Antibody variants against a Pseudomonas DUF3077 domain-containing protein

The starting design is an antibody Fv that sits across a helical surface of its target, a DUF3077 domain-containing protein from Pseudomonas. All structures and outcomes described here are computed, and none is measured.

Target sequence: MSKTTYLTPQQLFEESMRNIARSTSPAEVDRAGNKAMDRFDALLLIGEIDLAQAGDWAMQACHKATDMLLLIREADQRAADGLEI

Starting design: VH: QVQLQQSGPRLVRPSQTLSLTCAISGDSITTLETGWSWIRQSPSRGLEWLGRTVYMYRFMNDYAVSVKSRITVNPDTSRNQFTLQLNSVTPEDTALYYCARESVYDTSGDPHYWGQGTLVTVSS VL: QSALTQPASVSGSPGQSITISCTGTSSDVGTLNSVTWYQQHPDKAPKVLLYYVSTRASGVSSRFSGSKSGNTASLTISGLQAEDQADYHCSSLTSKHTEVFGGGTKLTVL

Numbering runs sequentially along each chain, and residues without a heavy-chain or light-chain label belong to the target. In CDR-H2, heavy-chain M56, Y57, R58 and M60 cover a patch that includes G33, N34, M37, A58, M59 and C62, with the arginine forming a salt bridge to D41. Heavy-chain D62, in the framework, hydrogen-bonds to H63. In CDR-H3, heavy-chain V104 rests on T66 and heavy-chain Y105 on P26 and L69, while heavy-chain E33 in CDR-H1 lies near the similarly charged D30. Light-chain S34, Y52 and T55 gather around L70 and R73, and light-chain H97 in CDR-L3 meets H63, T66 and D67.

Each round modifies the reference, meaning the best design so far, and is compared with it.

Round 1. Y to T at heavy-chain position 57, together with H to T at light-chain position 97, is predicted to destabilize the complex greatly. In the reference, the tyrosine lies against G33, N34 and M37, while the histidine touches H63 and T66 and hydrogen-bonds to D67. The variant has no reliable pose. Threonine may be too short to stand in for these rings, but the two effects cannot be separated.

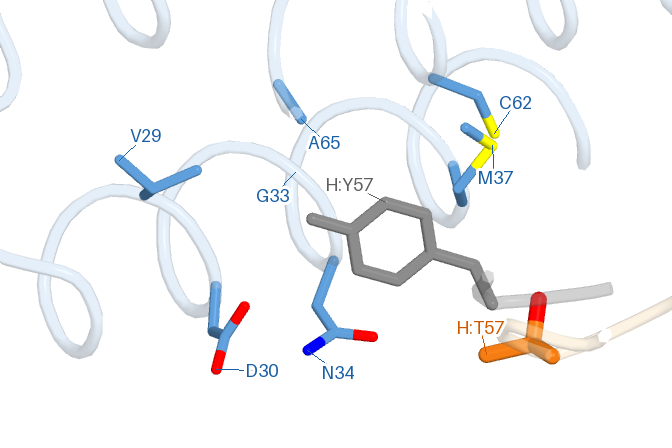
Y to T at heavy-chain position 57, with the old side chain in gray, the new one in orange and target residues, including G33, N34 and M37, in blue. Dashes in these pictures mark polar contacts in a single prediction; the discussion ignores those that don't recur across predictions.

Round 2. N to D at light-chain position 33 is predicted to destabilize the complex sharply. This CDR-L1 asparagine only grazes E74, and the aspartate variant cannot be placed with confidence. Because the two side chains have nearly the same shape, repulsion between the new negative charge and E74 is a plausible cause.

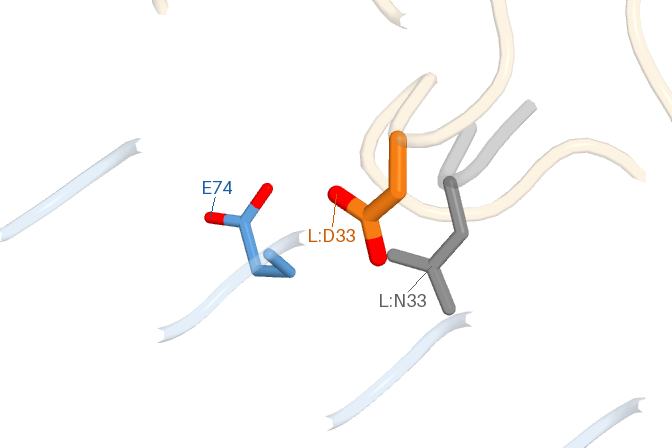
N to D at light-chain position 33, beside target E74.

Round 3. V to Y at heavy-chain position 104 is predicted to stabilize the complex, and the variant becomes the reference. Valine reaches only T66, whereas tyrosine spans T66 and L69, probably burying more of the helix's nonpolar surface. Elsewhere, heavy-chain Y57 leaves G33 and hydrogen-bonds to D38, heavy-chain Y105 gains a hydrogen bond to D76, and heavy-chain D62 settles against H63. These adjustments may contribute too.

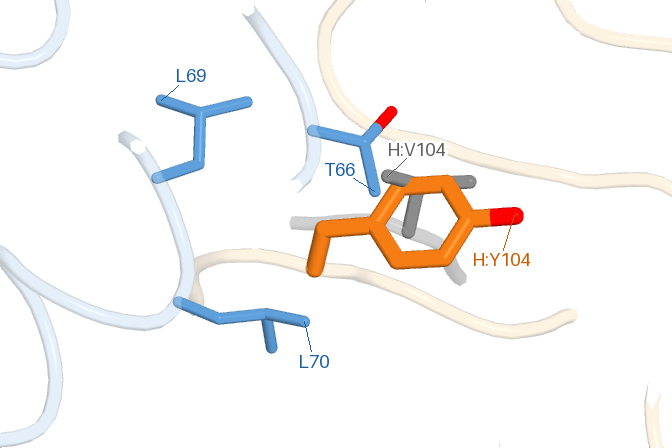
V to Y at heavy-chain position 104, with target T66, L69 and L70.

Round 4. Combining M to F at heavy-chain position 60 with H to K at light-chain position 97 is predicted to destabilize the complex severely. The methionine fits against A58, M59 and C62, and the histidine hydrogen-bonds to D67 and the backbone of H63. No dependable pose emerges for the variant. A rigid phenyl ring may fit poorly, or lysine may miss the histidine's bonding geometry despite a charge that complements D67.

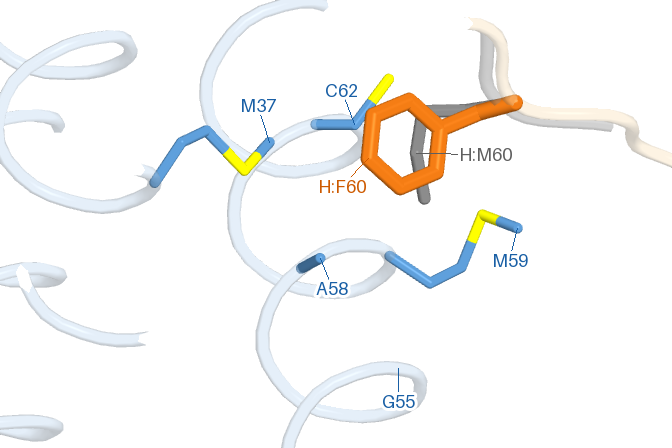
M to F at heavy-chain position 60, near target M37, A58, M59 and C62.

Round 5. With Y to P at heavy-chain position 104 and T to E at light-chain position 55, a large destabilization is predicted. Proline gives up the tyrosine's packing on T66 and L69, keeping only a faint touch on T66. Glutamate turns the threonine's hydrogen bond with R73 into a salt bridge, but the pose shifts and heavy-chain Y57 loses its bond to D38. An attractive new charge pair thus does not ensure a better interface overall.

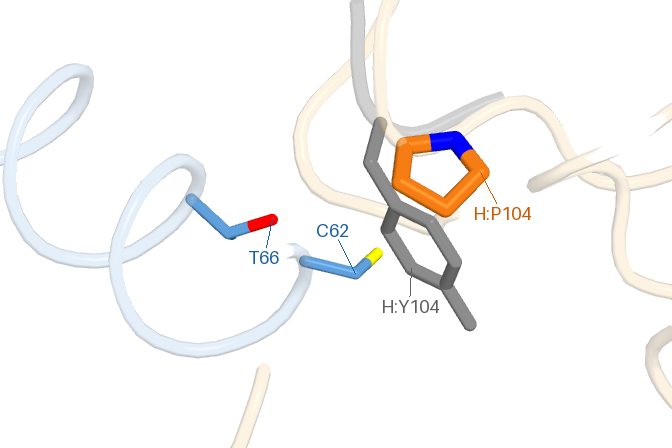
Y to P at heavy-chain position 104, with target C62 and T66.

Round 6. On its own, H to N at light-chain position 97 is predicted to destabilize the complex greatly. Histidine combines packing on H63 and T66 with hydrogen bonds to D67 and the H63 backbone, and with asparagine the binder's placement becomes uncertain. Asparagine can also donate and accept hydrogen bonds, so the site seems to need the ring's reach and shape as well as its polarity.

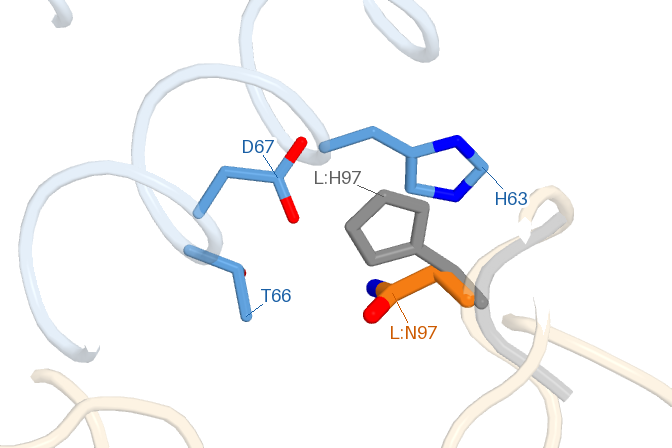
H to N at light-chain position 97, with target H63, T66 and D67.

Round 7. Y to R at heavy-chain position 57 is predicted to stabilize the complex greatly, and the substitution is carried forward. Arginine keeps the packing on N34 and M37 and replaces the tyrosine's hydrogen bond to D38 with a salt bridge. With heavy-chain R58 already paired with D41, the likely benefit is a closer charge match to this acidic stretch of helix.

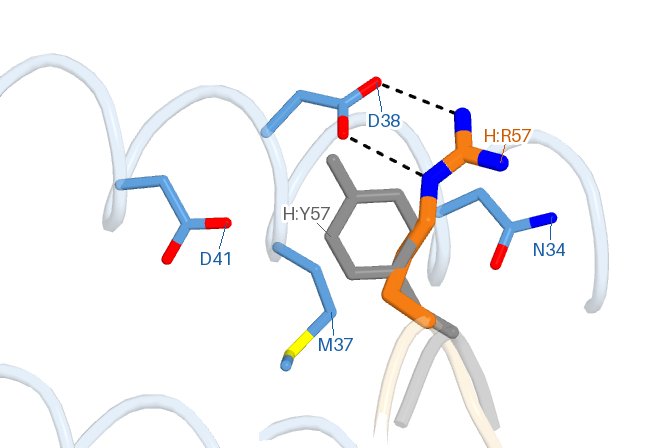
Y to R at heavy-chain position 57, alongside target N34, M37, D38 and D41.

Round 8. The light-chain substitutions Y to D at position 52 and K to V at position 96 are predicted to destabilize the complex severely. The CDR-L2 tyrosine lies over L70 and R73, while the lysine only brushes H63. The variant yields no trustworthy pose. Lost aromatic packing could be responsible, as could an altered CDR-L3 or the more negative net charge.

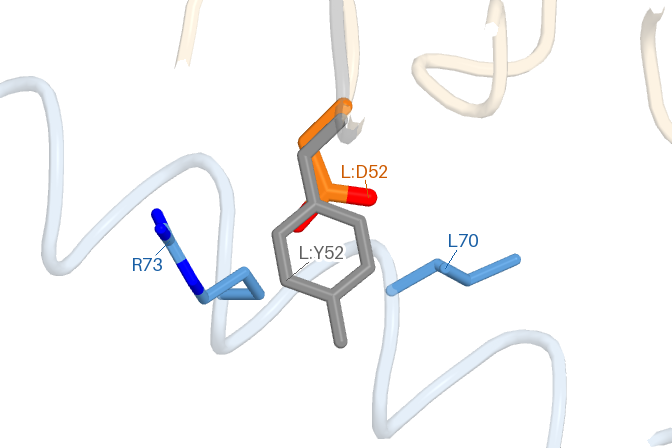
Y to D at light-chain position 52, with target L70 and R73.

Round 9. For M to I at heavy-chain position 60 plus H to L at light-chain position 97, the prediction is a strongly destabilized complex. The binder shifts: isoleucine meets E74, away from the methionine's site on M37, A58, M59 and C62, and leucine lands on L69 and L70 instead of H63, T66 and D67. Light-chain T55 also loses its bond to R73. One or both original residues probably help hold the antibody in register.

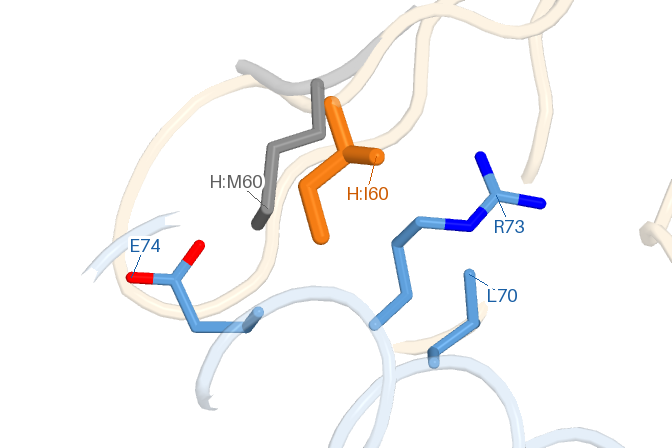
M to I at heavy-chain position 60, with target L70, R73 and E74.

Round 10. L to S at light-chain position 93 is predicted to destabilize the complex sharply. The leucine makes only marginal contact with T66 and L70, yet the serine variant has no reliable placement. Direct contacts do not explain so large an effect, though the leucine may support the shape of CDR-L3.

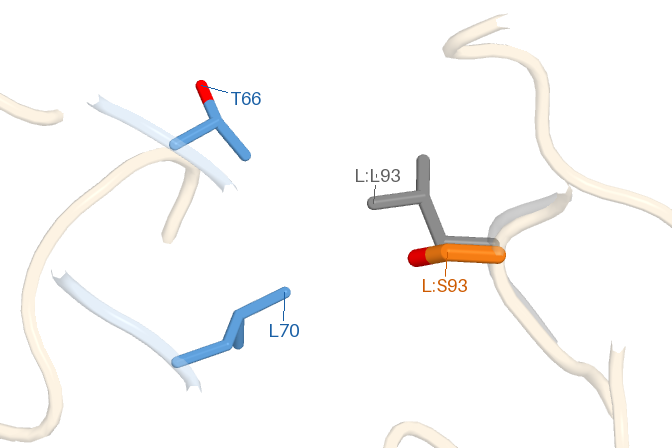
L to S at light-chain position 93, near target T66 and L70.

Round 11. After H to S at light-chain position 97, the complex is predicted to be greatly destabilized. Serine still touches H63, but it loses the packing on T66 and the hydrogen bonds to D67 and the H63 backbone. As round 6 also suggests, a smaller polar side chain seems unable to span this site.

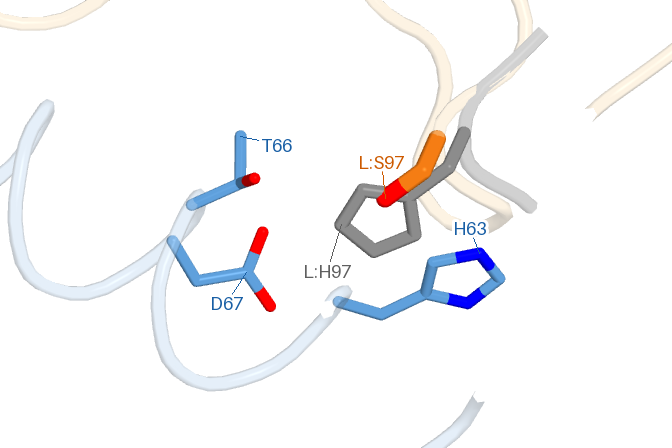
H to S at light-chain position 97, with target H63, T66 and D67.

Round 12. Y to A at heavy-chain position 105, paired with Y to E at light-chain position 52, leaves predicted stability about unchanged, so the reference stays. Alanine gives up packing on P26, L69, I72 and R73 and the hydrogen bond to D76. Glutamate loses L70 but forms a salt bridge with R73, which no longer bonds to light-chain T55. The new charge pair may offset the losses, although neither substitution is tested alone.

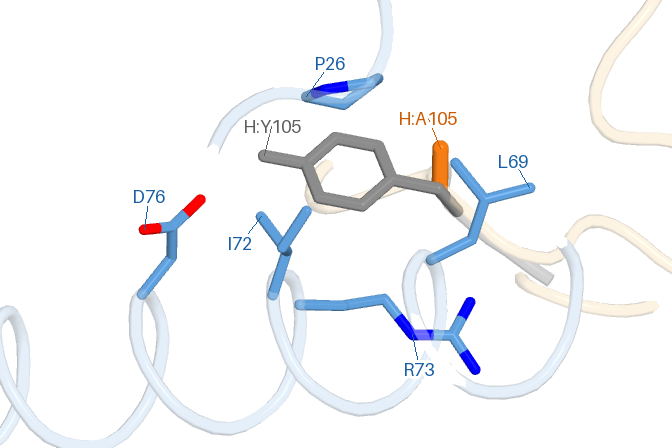
Y to A at heavy-chain position 105, among target P26, L69, I72, R73 and D76.

Round 13. E to P at heavy-chain position 33 is predicted to have little effect on the complex and is not kept. Proline removes the negative charge near D30, but also most of the glutamate's contact with L69. Relief of repulsion and loss of packing may cancel, or both may be minor.

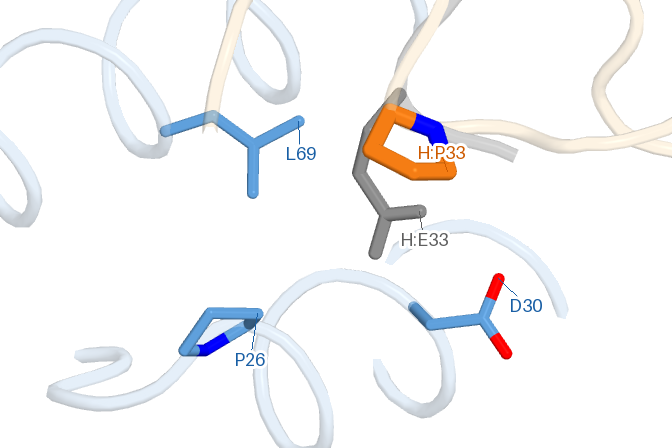
E to P at heavy-chain position 33, with target P26, D30 and L69.

Round 14. In the heavy chain, M to D at position 56 and M to I at position 60 are together predicted to destabilize the complex severely. Both methionines touch M37 and C62, with the first also covering G33 and A61 and the second A58 and M59. The variant cannot be positioned reliably. Burying aspartate on this largely nonpolar patch is probably costly, and branched isoleucine may fit badly too.

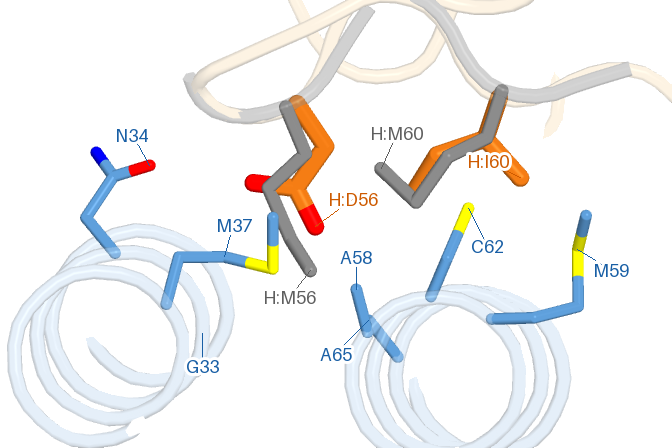
M to D at heavy-chain position 56 and M to I at heavy-chain position 60, near target G33, M37, A58, M59 and C62.

Round 15. L to S at heavy-chain position 32 and E to G at heavy-chain position 33 are jointly predicted to stabilize the complex, and both enter the reference. Leucine's packing on D30 and glutamate's on L69 fade to light touches, the like charge near D30 disappears, and heavy-chain Y105 gains packing on D76. Removing the charge brings no gain with proline in round 13, so reduced bulk or greater loop flexibility may matter here. Neither substitution can take sole credit.

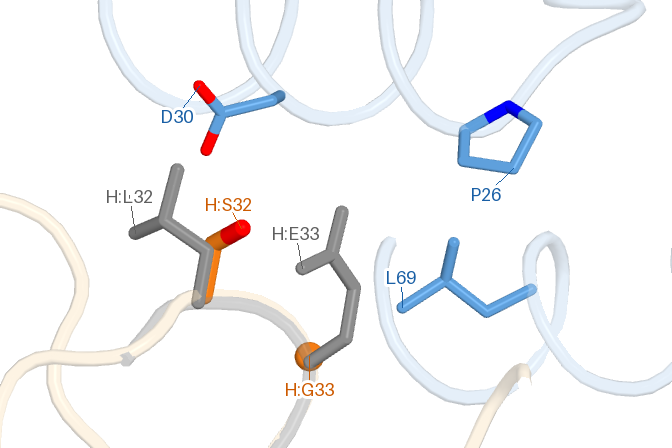
L to S at heavy-chain position 32 and E to G at heavy-chain position 33, with target P26, D30 and L69.

Round 16. Pairing M to F at heavy-chain position 56 with H to Y at light-chain position 97 is predicted to destabilize the complex greatly. Phenylalanine keeps G33 and M37 and adds N34, but leaves A61 and C62. Tyrosine still bonds to D67, yet loses the hydrogen bonding to H63 and the packing on T66. Heavy-chain V54 also comes off C62, suggesting that one or both larger rings disturb the surrounding fit.

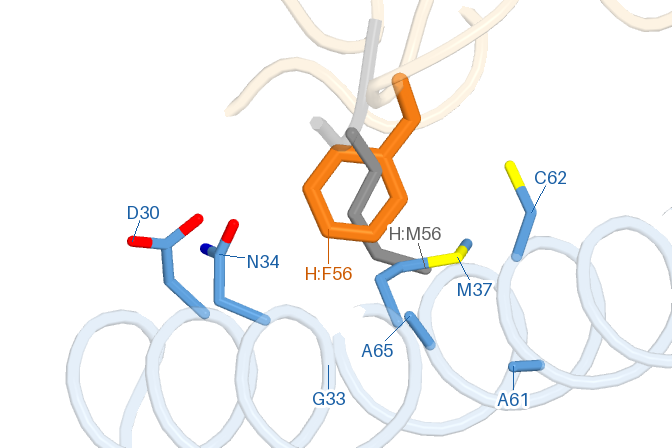
M to F at heavy-chain position 56, among target G33, N34, M37, A61 and C62.

Round 17. Y to W at heavy-chain position 105 is predicted to destabilize the complex. Tyrosine lies against P26, L69, I72, R73 and D76 and hydrogen-bonds to the last of these. Tryptophan instead rests on A65 and L69 and bonds to T66, while CDR-H2 loses some contact with A61 and M37. The bulkier ring apparently cannot sit where tyrosine does.

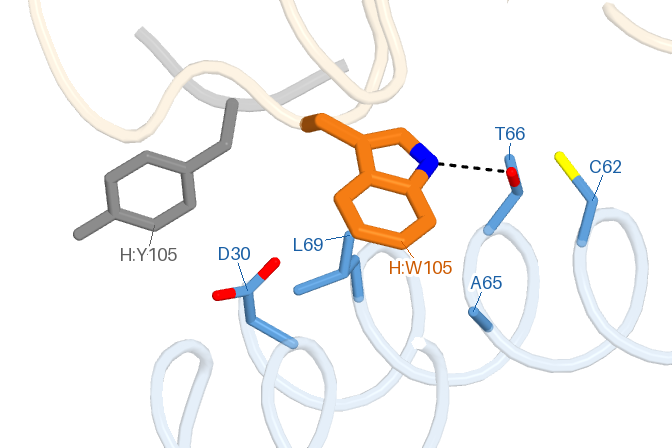
Y to W at heavy-chain position 105, near target A65, T66 and L69.

Round 18. With Y to F at heavy-chain position 105, the complex is again predicted to be destabilized. Phenylalanine cannot hydrogen-bond to D76, and it keeps L69 while exchanging the tyrosine's other contacts for V29 and A65. Heavy-chain Y104 loses its own contact with L69. Since only a hydroxyl is removed, that group probably helps orient the ring.

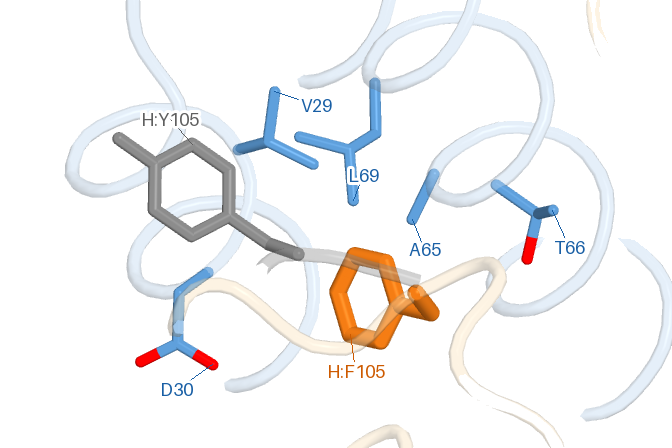
Y to F at heavy-chain position 105, near target V29, A65 and L69.

The best design overall is the reference from round 15, predicted to form a far more stable complex than the starting design. Its substitutions are all in the heavy chain: L to S at position 32, E to G at position 33, Y to R at position 57 and V to Y at position 104.

Final design: VH: QVQLQQSGPRLVRPSQTLSLTCAISGDSITTSGTGWSWIRQSPSRGLEWLGRTVYMRRFMNDYAVSVKSRITVNPDTSRNQFTLQLNSVTPEDTALYYCARESYYDTSGDPHYWGQGTLVTVSS VL: QSALTQPASVSGSPGQSITISCTGTSSDVGTLNSVTWYQQHPDKAPKVLLYYVSTRASGVSSRFSGSKSGNTASLTISGLQAEDQADYHCSSLTSKHTEVFGGGTKLTVL

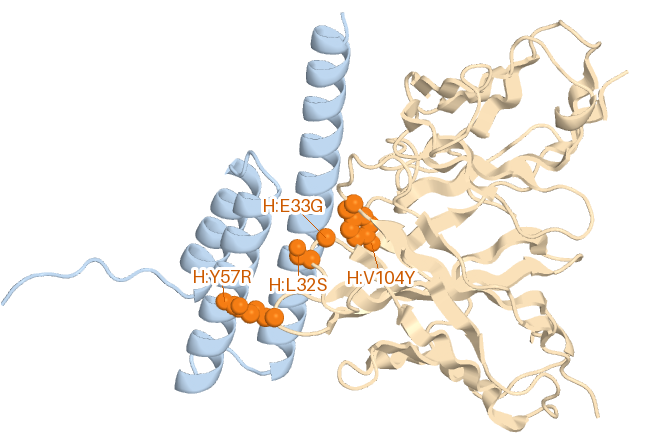
The whole final complex, with the target in pale blue, the binder in pale orange and the side chains that differ from the start as orange spheres.

Against this target, the predictions favor arginines at heavy-chain positions 57 and 58 facing D38 and D41, next to flexible nonpolar side chains at heavy-chain positions 56 and 60 over M37 and C62. Methionine is the best-supported choice for the latter pair, although its replacements are only tested in combination. Tyrosine is favored at heavy-chain position 104, covering T66, L69 and L70, and is preferred to phenylalanine or tryptophan at heavy-chain position 105, where it reaches D76. Small, uncharged residues at heavy-chain positions 32 and 33 are favored together near D30.

In the light chain, the clearest predicted preference is for histidine at position 97, which joins packing and hydrogen bonding across H63, T66 and D67. Light-chain S34, Y52 and T55 complete the interface at L70 and R73. The predictions argue against smaller polar residues at light-chain positions 93 and 97, against aspartate at light-chain position 33 near E74, and against assuming that a residue with little direct contact is free to change.